Mutating a minibinder against ZapB

The target was the cell division protein ZapB from Magnetococcales, or possibly one domain of it. Its binding site ran along a helical face, where a stripe of leucines and a tryptophan lay among charged and polar side chains.

Target sequence: MNASHAPGHYPDPYSPEPSVGNRPDPLAELELRWERLARTLHDLRTENNALRGELQAHENHLEQVERELADRMEEIAQLHEEKNGVEARINGLLARYEEIG

Starting minibinder, 85 residues: MSRRSRRDRRHRRRLRRALRRNNRRIRRVLKEAIAFVLRYARVVSKRILETGGGGEDAREFIAAVNEAARAIINDLEEIDRDLDR

The binder's first helix lay along the target from D25 to L62, while its second helix touched target W34 and R45. All structures and binding effects here were predicted by computer, and none was measured. A script chose the mutations, making each design from the best one so far, called the parent.

When introduced into this binder, R16E had no clear effect on predicted binding. Binder R16 had formed a salt bridge with target E59 and rested against L55. Glutamate lost the bridge but kept the leucine contact, suggesting that the charge pair contributed little. The starting design remained the parent.

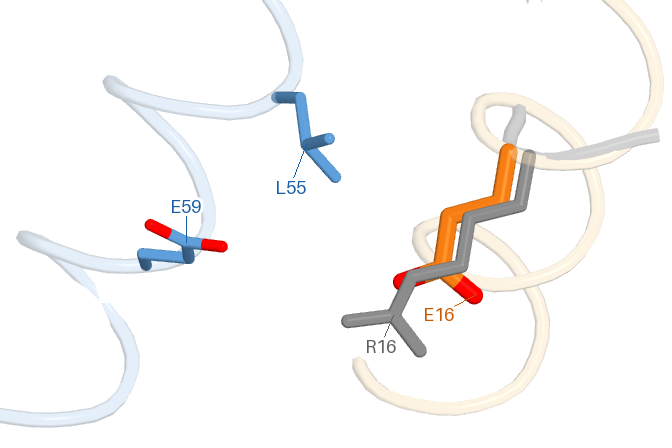
R16E beside target L55 and E59, with the old side chain in gray, the new one in orange and target residues in blue. Throughout, dashed lines are the polar contacts of just the one model drawn; some don't hold up in repeat predictions, and the text doesn't count them.

The way I read the prediction, A33M was a gain for binding. Alanine at this first-helix position had reached only target W34, whereas methionine also reached L37, A38 and L41. Its long, flexible, nonpolar side chain probably covered hydrophobic surface that a methyl group could not. This design became the parent.

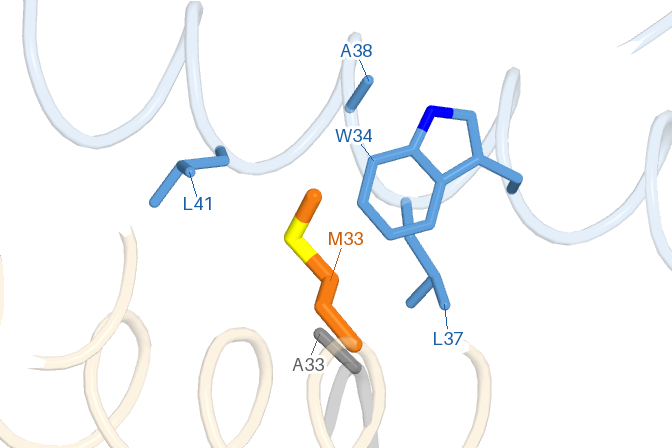
A33M with target W34, L37, A38 and L41.

The variant with D8G and L76F was compared with the parent, and its predicted binding was equivalent. Binder D8 had grazed target L62, while glycine made a backbone hydrogen bond to H58. On the second helix, phenylalanine at 76 made fuller contact with target W34 than leucine had. The added contacts brought no evident benefit, and neither mutation was kept.

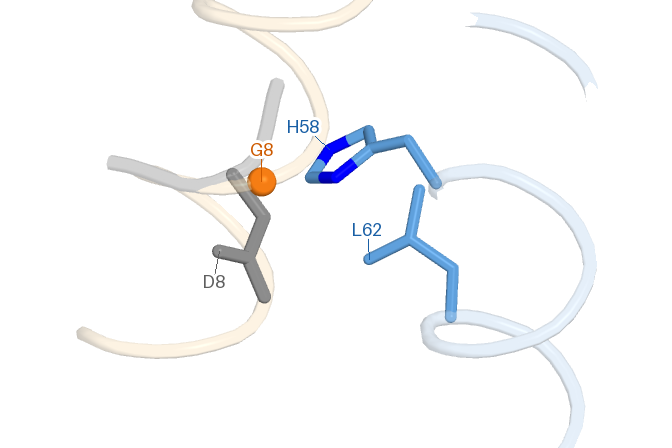
D8G with target H58 and L62.

Introduced together, L19I and I26Q improved predicted binding. Isoleucine at 19 stayed against target L51 and R52 but left N48. Glutamine at 26 also left N48, keeping target L44 and R45 and adding L41. Between them, binder N22 gained hydrogen bonds to target E47 and N48. The pair may have let this polar stretch fit more comfortably, though neither mutation could be credited alone. Both were carried forward.

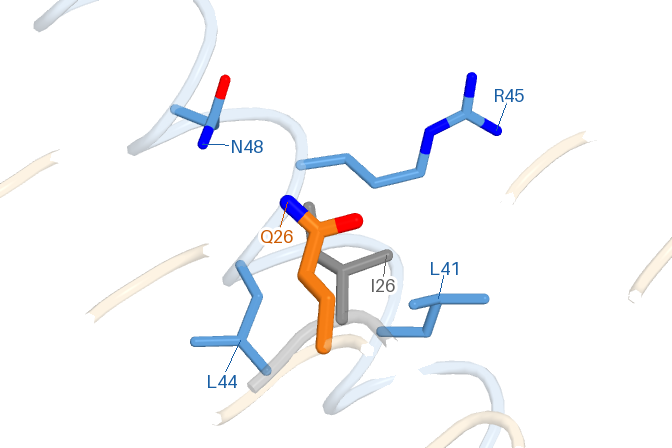
I26Q with target L41, L44, R45 and N48.

As I saw it, R12I with L30K was a non-event for predicted binding. Binder R12 had touched target L55 and H58, and isoleucine extended that to E59 and L62. Lysine at binder position 30, however, gave up leucine's contact with target L41. A gain and a loss may have cancelled, or both may have been small. The parent stayed.

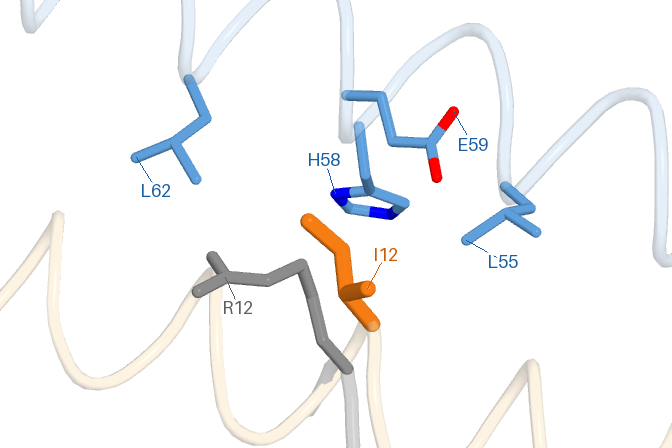
R12I with target L55, H58, E59 and L62.

The design combining D8S, H11T, R12I and F36V was weighed against the parent, and its computed binding was better. Serine at 8 met target L62, where aspartate had lacked a steady partner. Threonine at 11 stayed against target H58 but lost histidine's hydrogen bonds to E54 and H58. Isoleucine at 12 again added target E59 and L62, and valine at 36 kept target L30 and W34 while adding R33.

Elsewhere, binder R9 gained a salt bridge with target E66, binder I19 reached target L55, and binder L76 settled against target W34. Smaller side chains may have let the helices sit together more snugly, but no single mutation was isolated. All four entered the new parent.

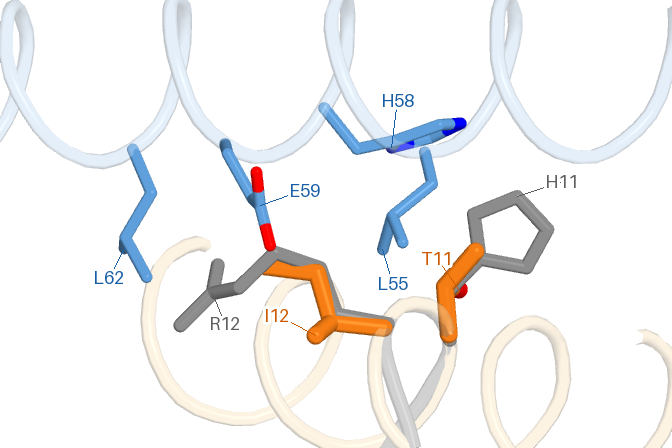
R12I and H11T with target L55, H58, E59 and L62, the old binder overlaid on the new pose.

When added to this parent, I19V, L30Y, V43L and I79D left predicted binding about the same. The shorter valine at 19 lost target L55, and leucine at 43 touched target L27 as valine had. Tyrosine at 30 kept target L41 and hydrogen-bonded to R45, which also formed a salt bridge with the binder's new D79. Such polar pairings must compete with water, which may explain the lack of a net gain. None of these mutations was kept.

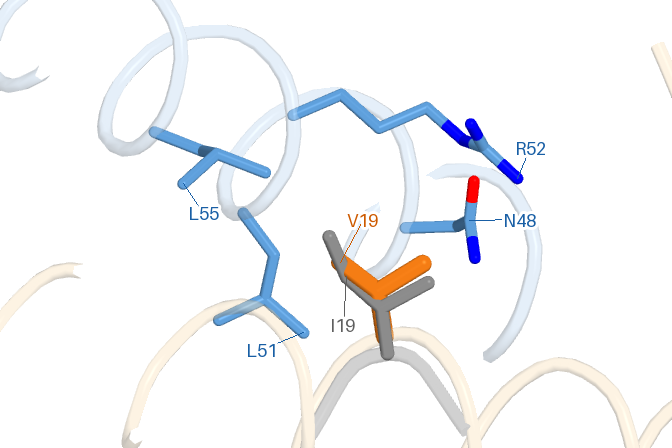
I19V with target N48, L51, R52 and L55.

To my eye, R9Y with R39L made no real difference to modelled binding. Tyrosine at 9 stayed against target L62 and replaced the salt bridge to E66 with a hydrogen bond. Leucine at 39 covered target L30 as arginine had. Neither arginine's charge seemed essential, and the parent was retained.

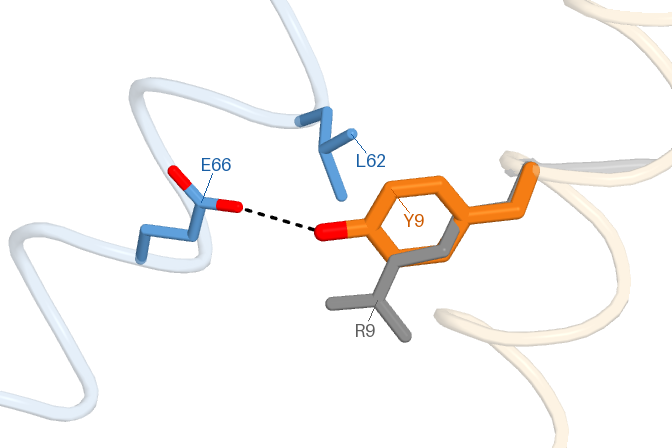
R9Y with target L62 and E66, the old binder overlaid on the new pose.

Set against the parent, the R39Y and Y40F variant was predicted to bind about equally well. Position 39 still touched target L30. Phenylalanine at 40 lost tyrosine's hydrogen bond to target E31 but still lay against L27, L30 and E31, so the hydroxyl appeared dispensable. The parent did not change.

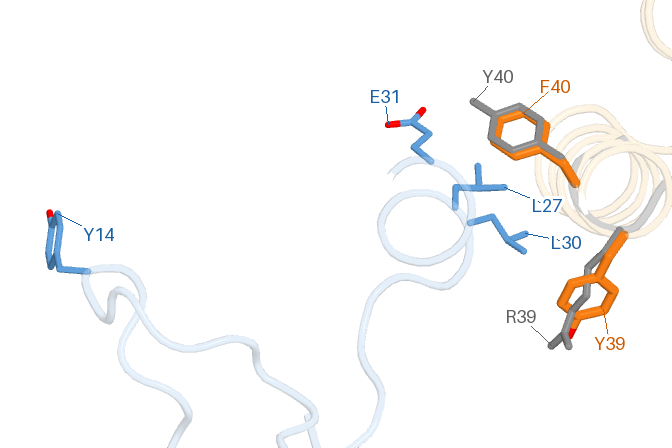
Y40F and R39Y with target Y14, L27, L30 and E31.

Placed in this binder, R16V and A18T had no appreciable effect on computed binding. Valine at 16 kept target L55 and lost the E59 salt bridge, just as glutamate had earlier. Threonine at 18 touched target L51, as alanine did. The bridge again looked optional, and neither mutation was carried forward.

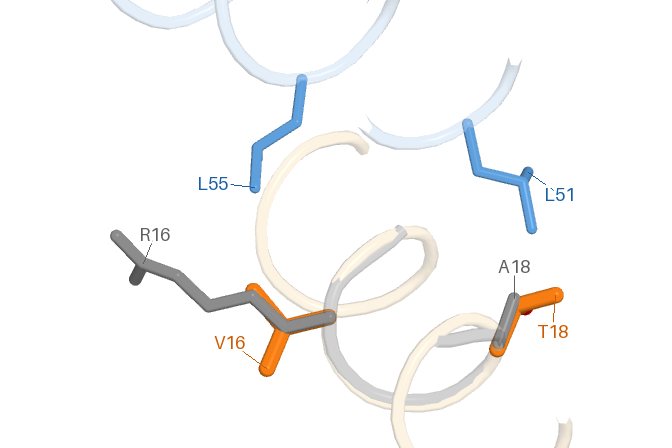
R16V and A18T with target L51 and L55, the old binder overlaid on the new pose.

I read V29Y with V37I as neutral for predicted binding. Tyrosine at 29 kept target L37 but traded L41 for T40 and L44. Isoleucine at 37 only brushed target W34, where valine had sat firmly, while binder I72 moved against that tryptophan. Contact seemed mostly redistributed, and the parent stood.

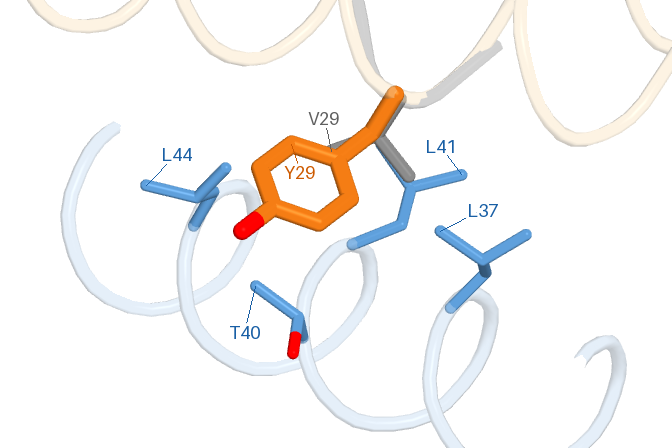
V29Y with target L37, T40, L41 and L44.

The design with T11P, I12L, E32L and D57E was judged level with the parent in predicted binding. Proline at 11 lost target H58, and leucine at 12 lost target L62. Leucine at 32 kept target L37 but dropped the salt bridge to R33, while binder position 57 had no steady contact either way. Proline usually disrupts helices, and may have been tolerated because it sat near the end of the interface. These mutations were set aside.

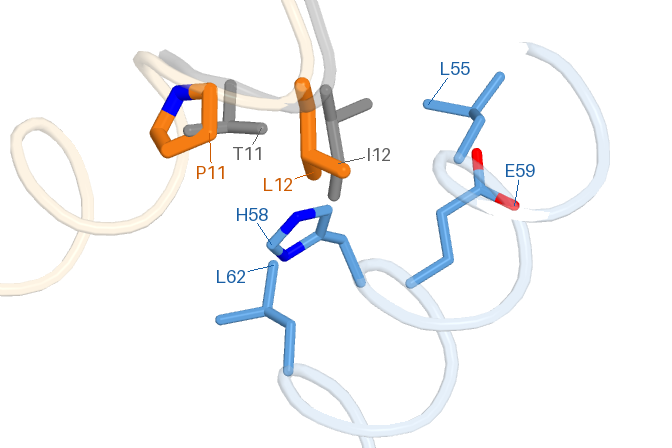
I12L and T11P with target L55, H58, E59 and L62.

When built into the parent, I12L and L30K left expected binding essentially unchanged. Leucine at 12 kept target H58 and E59 but lost L55 and L62, and lysine at 30 again lost target L41. Other residues may have compensated: binder I79 reached L41, and binder Q26 and D82 made polar contacts with target R45. The parent was kept.

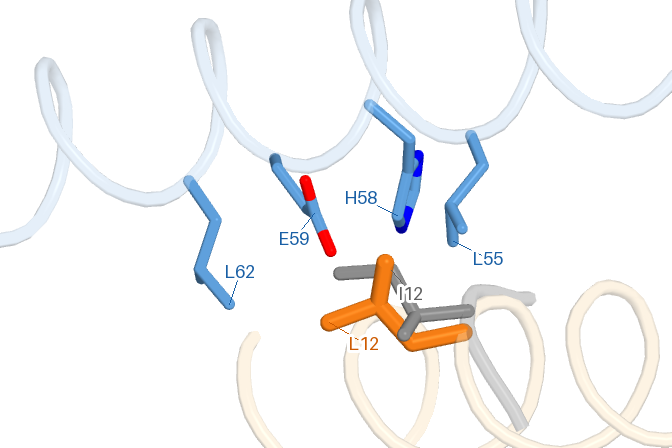
I12L with target L55, H58, E59 and L62.

By my reading, T11N, N23Q, V29N and E32W added up to a non-event for modelled binding. Asparagine at 11 still touched target H58, while glutamine at 23 lost the hydrogen bond to target N48. Asparagine at 29 exchanged valine's nonpolar contacts with target L37 and L41 for a hydrogen bond to the L37 backbone and contact with T40. Tryptophan at 32 kept target L37 without the R33 salt bridge. The trades apparently balanced, and none was adopted.

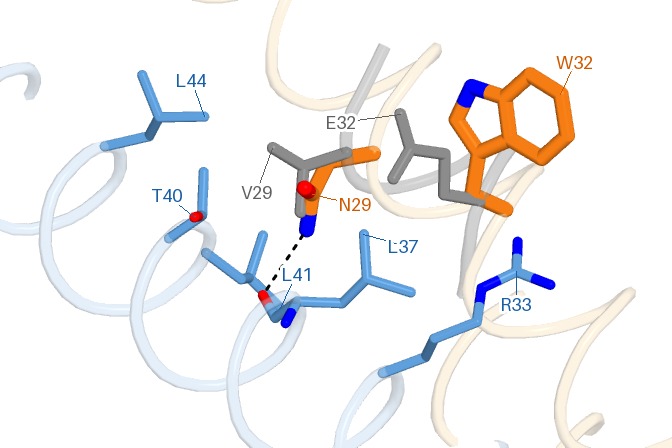
V29N and E32W with target R33, L37, T40, L41 and L44.

The I19S and N22Y variant was compared with the parent, and its predicted binding was worse. Serine at 19 gave up isoleucine's contacts with target L51, R52 and L55 for a hydrogen bond to N48. Tyrosine at 22 spread across target L44, E47, N48 and L51, but lost asparagine's hydrogen bonds to N48 and the L44 backbone. Either the lost nonpolar cover or the lost hydrogen bonds could have been responsible. Both mutations were dropped.

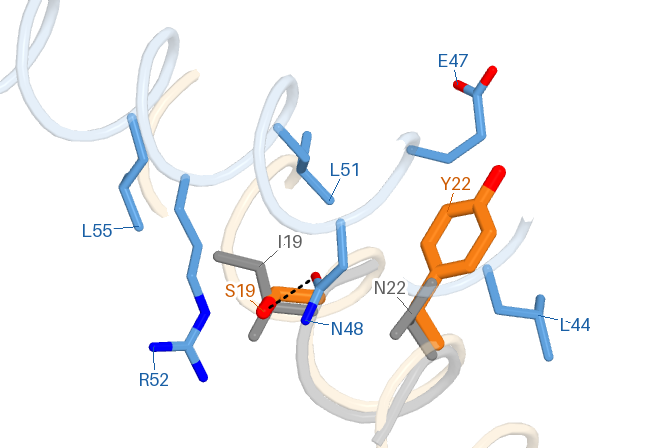
N22Y and I19S with target L44, E47, N48, L51, R52 and L55.

Introduced together, M33Q, R39G, I72Y and I79G severely impaired predicted binding. Glutamine at 33 kept only target L37, losing W34, A38 and L41, and glycine at 39 lost target L30. On the second helix, where both isoleucines had made only glancing contact, tyrosine at 72 met target W34 and L41, and glycine at 79 made a backbone hydrogen bond to target R52.

The binder shifted, pulling its A18 off target L51 and its N22 off target L44. Losing methionine was a plausible cause given the earlier A33M result, but the glycines could also have destabilized the helices, and the tyrosine could have forced the shift. The parent stayed.

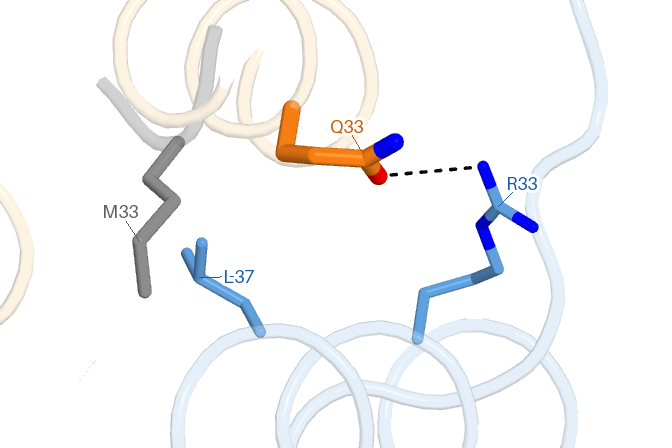
M33Q with target R33 and L37, the old binder overlaid on the new pose.

The way I saw it, V36A was neutral for computed binding. Valine had rested against target L30, R33 and W34, whereas alanine only skimmed L30 and W34. Position 36 therefore seemed to contribute little despite facing the target. The parent kept its valine.

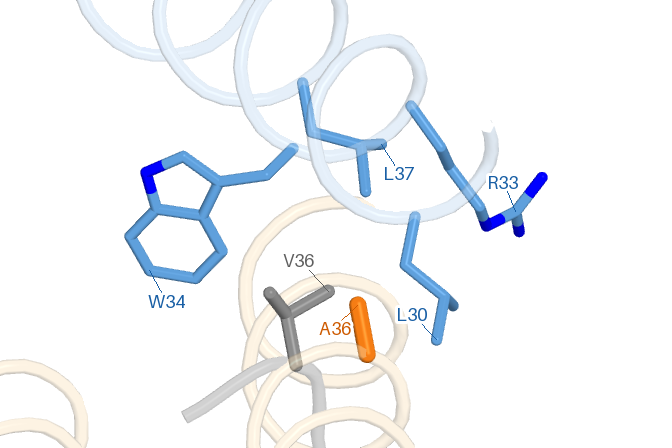
V36A with target L30, R33, W34 and L37.

The A18M and R25L variant was assessed against the parent, and its predicted binding was equivalent. Position 18 still touched only target L51, and position 25 only target L44. Unlike at position 33, replacing alanine with methionine reached no new target residues, which may be why the extra bulk brought nothing. Neither mutation was kept.

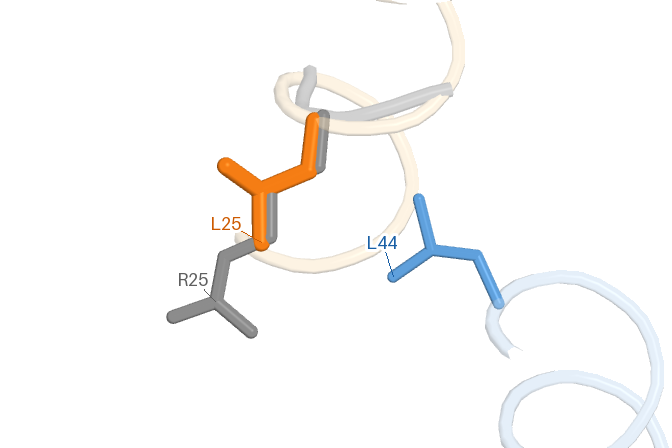
R25L with target L44.

The best design overall carried D8S, H11T, R12I, L19I, I26Q, A33M and F36V. It was predicted to bind far better than the start, and its interface was modelled with confidence.

Final sequence: MSRRSRRSRRTIRRLRRAIRRNNRRQRRVLKEMIAVVLRYARVVSKRILETGGGGEDAREFIAAVNEAARAIINDLEEIDRDLDR

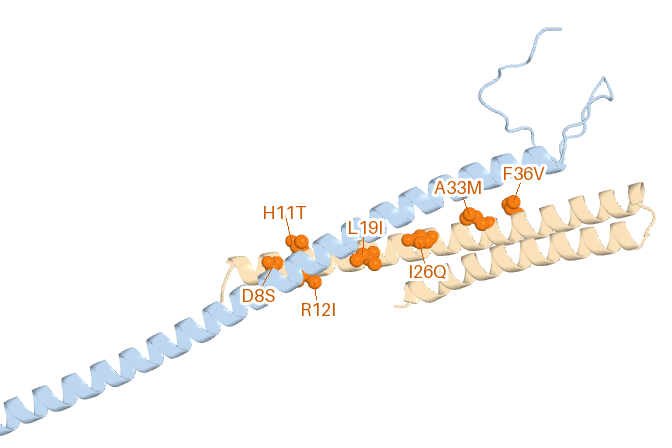
The final complex, with the target in pale blue, the binder in pale orange and side chains that differ from the start as orange spheres.

The predictions favored a long helix covering ZapB's nonpolar stripe. The clearest preference was at binder position 33, for a long hydrophobic side chain spanning target W34, L37, A38 and L41. Evidence from combined mutations also favored a branched nonpolar residue at 19 against target L51, asparagine at 22 hydrogen-bonding to target N48 and the L44 backbone, and glutamine at 26. Isoleucine at 12, spanning target L55 to L62, was part of a gain only alongside smaller residues at 8, 11 and 36. At position 40, either tyrosine or phenylalanine served to cover target L27 and L30.

Salt bridges from binder positions 9, 16 and 32 appeared optional, and extra bulk at 18 or 29 brought no predicted gain. The combinations to avoid were those that made 19 small and polar while putting a large ring at 22, or made 33 polar while adding glycines to the helices and a tyrosine at 72.